The target is a TonB C-terminal domain-containing protein from Bacteroidota. Its binding site spans a helical surface and the neighbouring strand, and the 68-residue minibinder meets it mainly with an N-terminal loop and its first and third helices.

Target sequence: MKNITKTILMSLILFLSISANAQKTPYYNTQEQAIEAAYIAFDNEMNSGELKEWATSKGIKGSYTFDITIGGKKGEVYTVSTIERSEDGEIGHQNSLKNYVKLMRMPFKLPKDRSYKFRYEFKF

Starting binder: EEEEEEEGDLFNLDEEEYAALSPEDRERLEEYRRLLREAPKEERGKIRREMKEFMRKVMKKYIRALAQ

Predicted complex (target, then binder):
């Protein structure tokens, strides 16, 4: 076994291990904790996450306010309901954003027998 | 929005998103839509969860391609 091969393999394992360790997932079992964590998660996505990058590439403009329900051990998004769309917003962008949010998972675990609802405004 | 509550989970794709699916993935999406129409009500929950996982995988690839 050559040292170069072991070095490359060790680097890949370290990268995977860092990703796995970064995925150690908090558990929140109160409404206040769950909603606070959800706001932080969406703010992170809007500031520097995949959601921001996707929305920019899609050309999404305007602001969109949804009621979002989350729950479960996988941090699922159960429902996304439209509350408001700004004048410069577009229905097609709203629908695409709703699909994106429906497919998200929160970076934390929640009880499977409860759901938590919060309102969030996406500004682009 | 709240038709049968379950209808809102069918993922209405726009033309660009649908066109970006491979023919195989489009066929699978249409098969999930068919299964939801035909299955007994007690089986629809499982089918929706499977469809959601399928859509998550397919759309993740599309979203990455758009971002870079």
């Amino acid at each position: 076994m050559k040292n170069i091969t072991k070095t490359i393999l060790m680097s890949l394992i370290l990268f995977l291990s860092i990703s796995a360790n970064a995925q150690k997932t908090p558990y929140y079992n109160t409404q206040e904790q769950a909603i606070e964590a959800a706001y932080i998660a969406f703010d992170n996505e809007m500031n520097s996450g995949e959601l921001k990058e996707w929305a920019t590439s899609k050309g999404i403009k305007g602001s969109y306010t949804f009621d979002i329900t989350i729950g479960g051990k996988k941090g699922e998004v159960y429902t996304v309901s439209t509350i408001e769309r700004s004048e410069d917003g577009e229905i097609g962008h709203q629908n695409s954003l709703k699909n994106y949010v429906k497919l998200m998972r929160m970076p934390f675990k929640l009880p499977k027998d409860r759901s938590y609802k919060f309102r969030y405004e996406f500004k682009f | 929005e709240e038709e049968e509550e379950e209808e809102g989970d069918l993922f209405n794709l726009d033309e660009e998103e649908y066109a970006a699916l491979s023919p195989e993935d489009r066929e699978r999406l249409e098969e999930y839509r068919r299964l939801l129409r035909e299955a007994p009500k007690e089986e629809r929950g499982k089918i929706r969860r499977e469809m959601k996982e399928f859509m998550r995988k397919v759309m993740k690839k599309y979203i990455r391609a758009l971002a870079q």

All structures and effects on binding described here are computed, not measured at the bench. Every swap is in the binder, and each variant is compared with the baseline, the best design up to that point.

In the third helix, binder Lys52 forms a salt bridge with target Glu76 and a hydrogen bond to the Val77 backbone, while binder Glu53 pairs with target Arg105 but lies near the like-charged Glu76. Does Lys52Val + Glu53Ser strengthen or weaken the predicted complex? It weakens it greatly, leaving no reliable placement for the binder. Losing both charge pairs may be responsible, though the swaps cannot be judged separately.

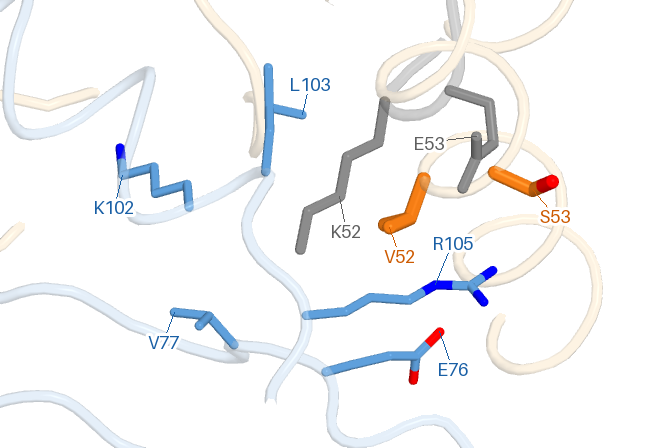
Lys52Val + Glu53Ser beside target Glu76, Val77 and Arg105, with old side chains gray, new ones orange and target residues blue. Only one of the repeated predictions is pictured each time, with dashes for its possible hydrogen bonds; the description keeps to bonds found in a majority of the models.

Binder Leu13, in the loop, only grazes target Asn99. Should Leu13Glu be avoided? Yes, predicted binding drops, and the docking becomes uncertain. So faint a contact does not explain the loss.

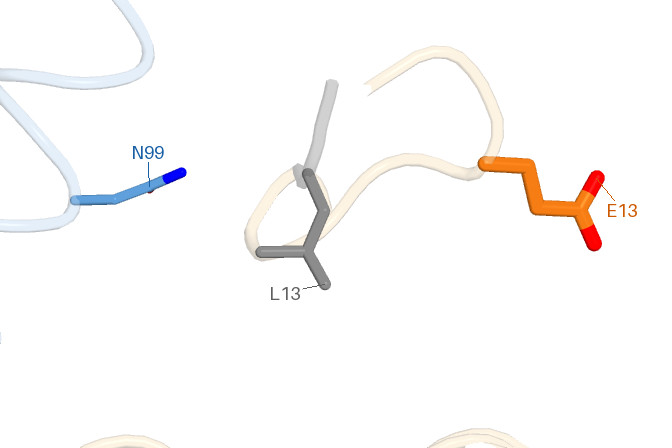
Leu13Glu near target Asn99, with the variant laid onto the earlier pose.

In the first helix, binder Glu17 rests against target Lys58, forms a salt bridge with it and hydrogen-bonds to Ser96. Would you expect Glu17Phe to help the binder engage the target? No, it should hinder engagement, and no dependable pose emerges. A phenyl ring can replace neither polar interaction, which probably accounts for this.

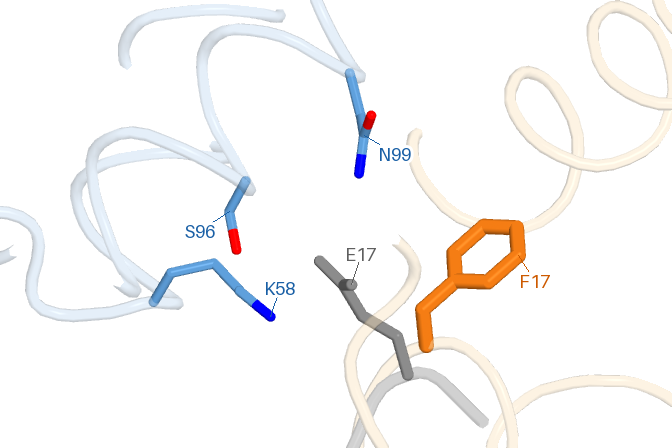
Glu17Phe with target Lys58, Ser96 and Asn99.

Binder Asn12 makes a hydrogen bond from the loop's backbone to target Asn99. Does Asn12His disrupt association? No, predicted association is about the same, although the pose shifts. Histidine keeps the backbone bond and settles against target Asn95, with no net benefit. The starting design remains the baseline.

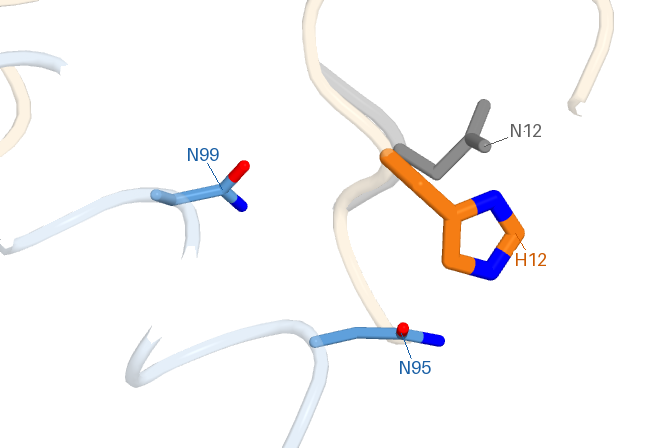
Asn12His with target Asn95 and Asn99.

Binder Met59, in the third helix, lies against target Leu103. Does Met59Trp strengthen or weaken the modelled complex? It strengthens it greatly and is carried forward. Tryptophan reaches target Trp54, Asn99 and Tyr100 as well as Leu103, so its broad ring probably fills a largely hydrophobic patch that methionine only partly covered. Binder Ile63 and Leu66 gain packing on target Glu50 and Ser57 respectively, while Glu17 and Arg56 lose some of theirs.

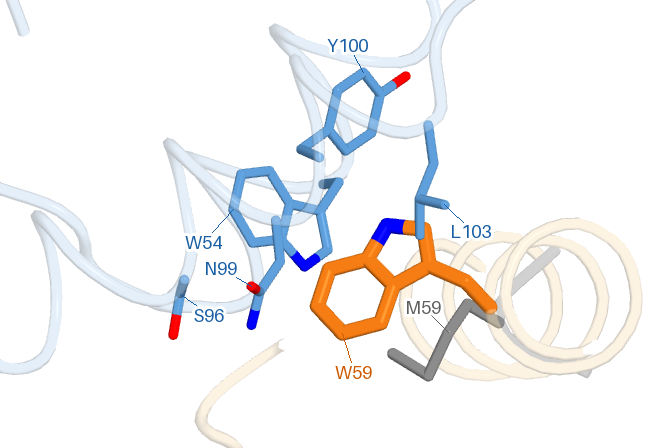
Met59Trp among target Trp54, Asn99, Tyr100 and Leu103.

Binder Asp9, in the loop, hydrogen-bonds through its backbone to target Lys102, and binder Glu16, in the first helix, pairs with Lys58. Should Asp9Ala + Glu16Leu be avoided? Yes, predicted binding drops sharply. Neither new residue holds a lasting contact, and binder Leu66 leaves target Ser57. Removing two acids near target lysines is a plausible cause, but their shares are unknown.

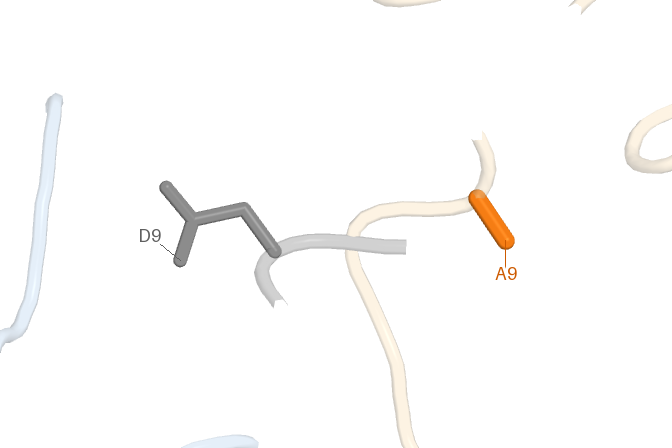
Asp9Ala, with the old binder laid onto the new pose and no target residue close enough to draw.

Binder Asp14, in the loop, also forms a salt bridge with target Lys58. Would you expect Asp14Glu to help engagement? No, it should hinder it. The longer side chain meets target Gly92 and gives up Lys58, and new salt bridges from binder Arg56 and Lys60 do not compensate. Reach seems to matter here as well as charge.

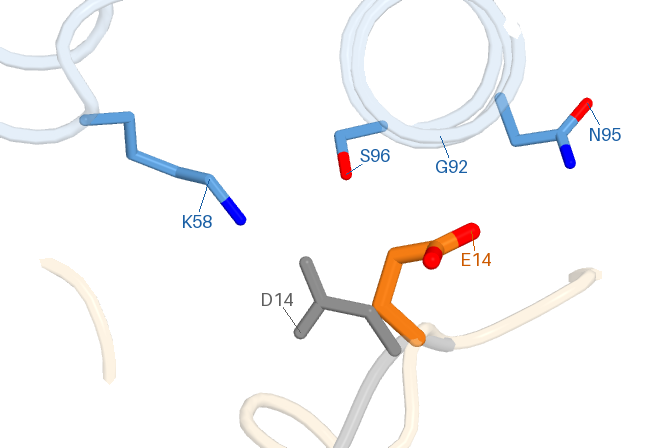
Asp14Glu with target Lys58, Gly92, Asn95 and Ser96.

Binder Phe11, in the loop, nestles against target Asn99, Lys102 and Leu103. Does Phe11Gln disrupt association? No, association is predicted to improve, and this variant becomes the baseline. Glutamine lies against target Asn95 and Asn99, hydrogen-bonding to the first and, through its backbone, to the second. Binder Asn12 loses its bond to Asn99, but Leu10 now touches that residue, and binder Glu7 gains a backbone-to-backbone bond with target Val80 and contact with Ser81. The polar side chain appears to suit the asparagines and let the loop settle along the strand.

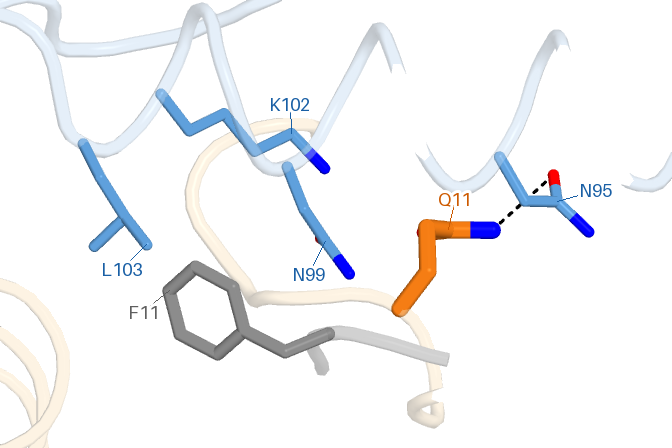
Phe11Gln with target Asn95, Asn99, Lys102 and Leu103.

Binder Lys52 now hydrogen-bonds to the backbone of target Val77 and Lys102. Does Lys52Phe strengthen or weaken the predicted complex? It does neither, so lysine stays. The ring leans on target Leu103, perhaps offsetting the lost bonds, and binder Gln11 loses its hydrogen bond to target Asn95. Lysine is evidently not essential in this setting.

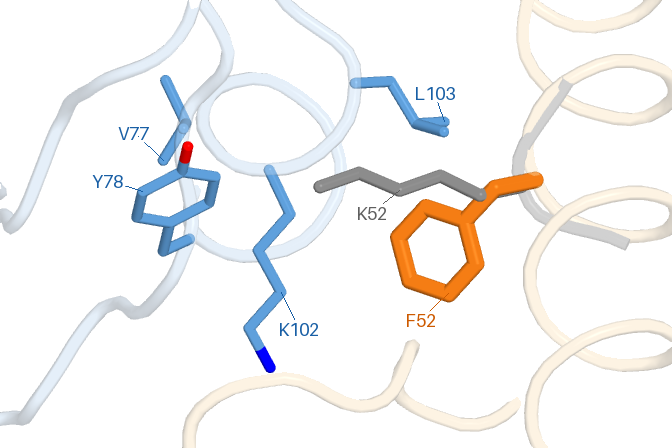
Lys52Phe with target Val77, Tyr78, Lys102 and Leu103.

Binder Glu17 still engages target Lys58 and Ser96, while binder Ile63, in the third helix, sits against Glu50, Trp54 and Tyr100. Should Glu17Lys + Ile63Val be avoided? Yes, predicted binding falls steeply, and the binder finds no trustworthy position. Placing a positive charge beside target Lys58 is the likely problem, though this pair alone cannot establish it.

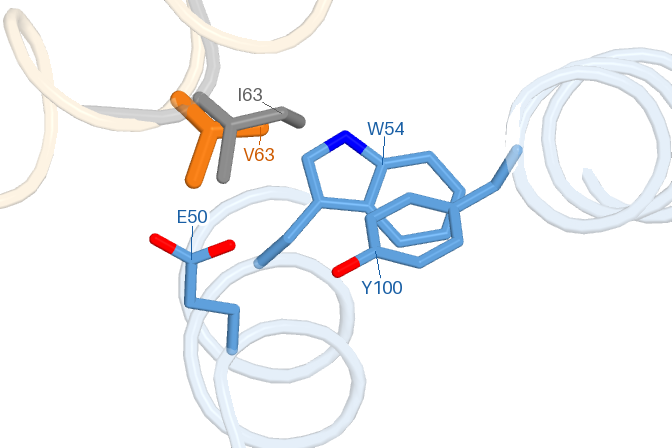
Ile63Val near target Glu50, Trp54 and Tyr100, with the variant laid onto the earlier pose.

Binder Asp-free at its very tip, the N-terminal loop begins with Glu1, which has no lasting target contact, and binder Ala67, ending the third helix, just brushes target Glu53. Would you expect Glu1Asp + Ala67Leu to help engagement? Yes, it should help, and both swaps are kept. Leucine packs against target Glu53 while Asp1 stays free, and binder Arg64 loses a salt bridge to target Glu50. The added packing could explain the gain, but neither swap is tested alone.

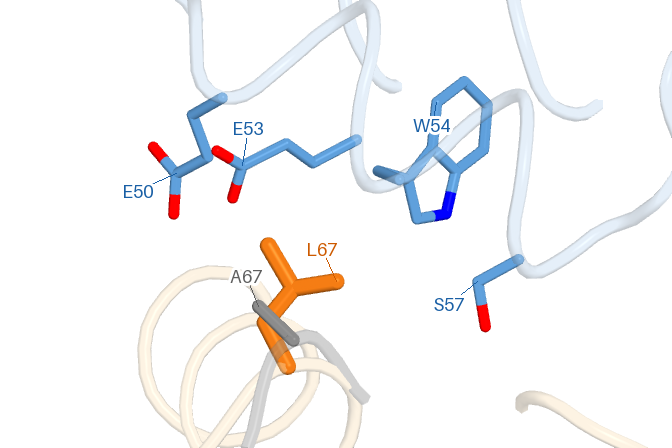
Ala67Leu with target Glu50, Glu53, Trp54 and Ser57.

Binder Asn12 now makes only glancing contact with target Asn99. Does Asn12Ile disrupt association? Yes, predicted association is severely disrupted. Isoleucine forms a backbone bond to Asn99, but binder Glu7 loses its hold on target Thr79, Val80 and Ser81. Since histidine was tolerated earlier, a branched, nonpolar side chain may be what unsettles the loop.

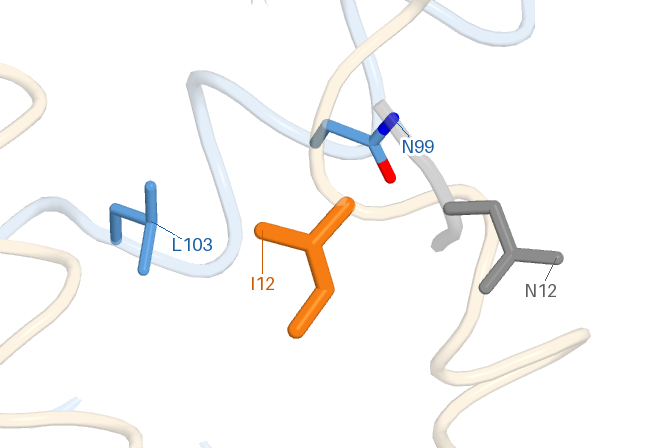
Asn12Ile near target Asn99 and Leu103, with the old binder laid onto the new pose.

Binder Ile63 continues to touch target Glu50, Trp54 and Tyr100. Does Ile63Val alone strengthen or weaken the modelled complex? It does neither, and the baseline stands. Valine keeps all three partners, and binder Arg64 regains its salt bridge with target Glu50. This points to Glu17Lys as the damaging half of the earlier pair.

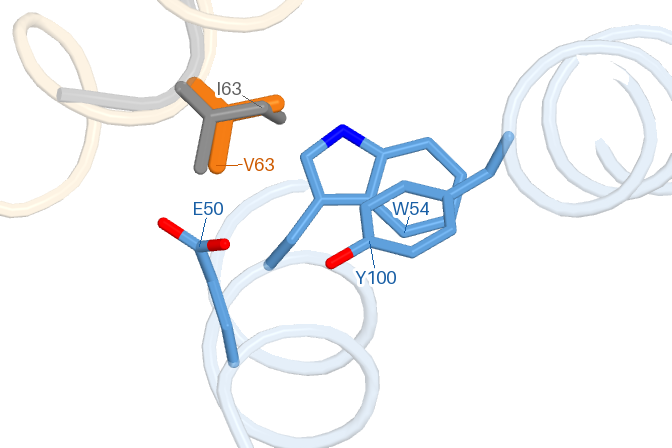
Ile63Val with target Glu50, Trp54 and Tyr100.

Binder Leu10, in the loop, fits against target Asn99, Lys102 and Leu103. Should Leu10Trp be avoided? Yes, predicted binding drops substantially. Tryptophan still touches Lys102 and Leu103 and makes a backbone bond to Asn99, yet binder Glu7 again comes away from the target strand. The extra bulk probably displaces the loop.

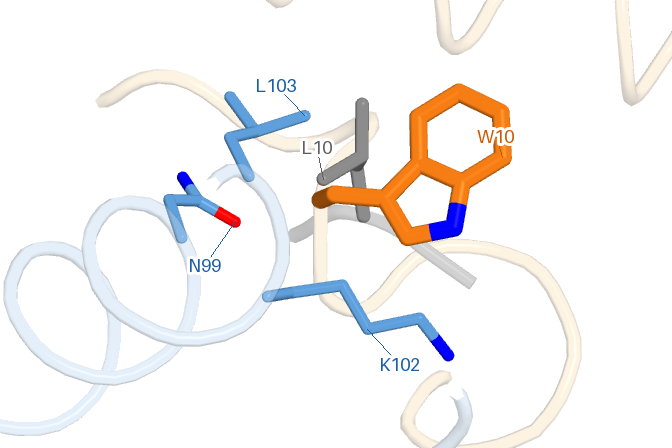
Leu10Trp with target Asn99, Lys102 and Leu103.

In the third helix, binder Lys60 has no stable target partner, while Ile63 rests on target Glu50, Trp54 and Tyr100. Would you expect Lys60Arg + Ile63Val to help engagement? No, predicted engagement seems unaffected, and neither swap is adopted. Arginine finds no partner either, and valine preserves the packing.

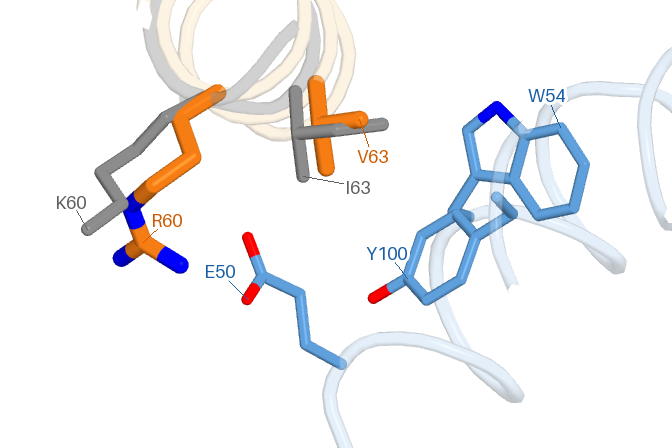
Lys60Arg + Ile63Val with target Glu50, Trp54 and Tyr100.

Binder Gln11 lies against target Asn95 and Asn99, with a backbone bond to the latter. Does Gln11Phe disrupt association? Yes, predicted association suffers. The ring returns to target Asn99, Lys102 and Leu103, and binder residues 10 and 12 gain backbone bonds. However, binder Glu7 loses target Thr79 and Val80, and Asp9 loses Lys102. This reversal supports the idea that glutamine helps seat the loop along the strand.

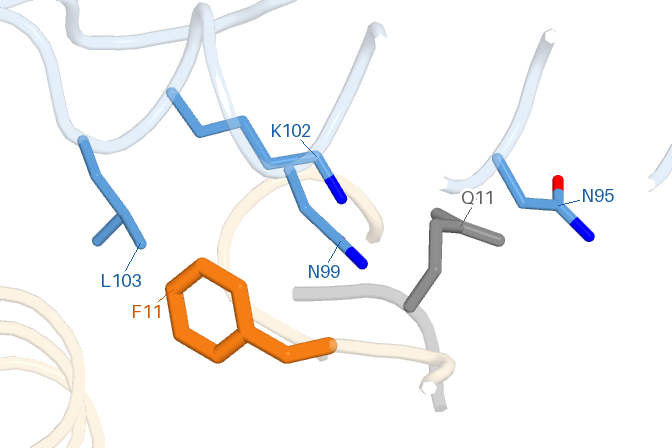
Gln11Phe with target Asn95, Asn99, Lys102 and Leu103.

Binder Glu27, in the second helix, makes no persistent contact with the target. Does Glu27Ala strengthen or weaken the predicted complex? It does neither and is not kept. Alanine also stays clear of the target, and a new backbone bond from binder Glu6 to target Lys102 brings no evident advantage.

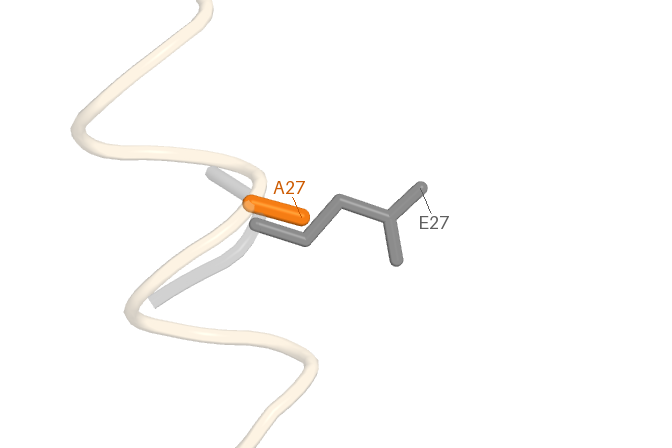
Glu27Ala, with no target residue close enough to draw.

The best design carries Glu1Asp + Phe11Gln + Met59Trp + Ala67Leu. It is predicted to bind far better than the start, with a confidently modelled interface.

Final binder: DEEEEEEGDLQNLDEEEYAALSPEDRERLEEYRRLLREAPKEERGKIRREMKEFMRKVWKKYIRALLQ

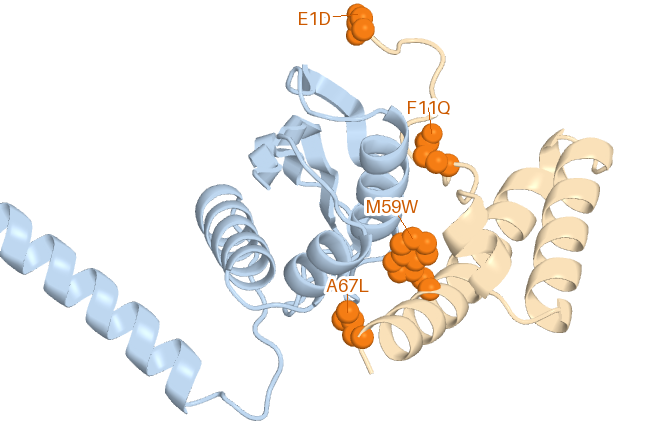
The whole final complex, with the target pale blue, the binder pale orange and side chains that differ from the start as orange spheres.

For this target, the predictions favor a binder that covers Trp54, Tyr100 and Leu103 with tryptophan at position 59, supported by isoleucine or valine at 63 and possibly leucine at 67. They favor acids facing target Lys58: aspartate specifically at 14, glutamate at 17 and probably at 16. In the loop, leucine at 10 and glutamine at 11 suit the surface around target Asn99 and appear to keep binder Glu7 on the strand at Thr79, Val80 and Ser81.

They disfavor tryptophan at binder position 10, phenylalanine at 11, isoleucine at 12, glutamate at 13, phenylalanine or lysine at 17, and the paired removal of charges at 9 and 16 or at 52 and 53. Above all, extra contact at one loop position does not appear to pay when it pulls the loop off the target's strand.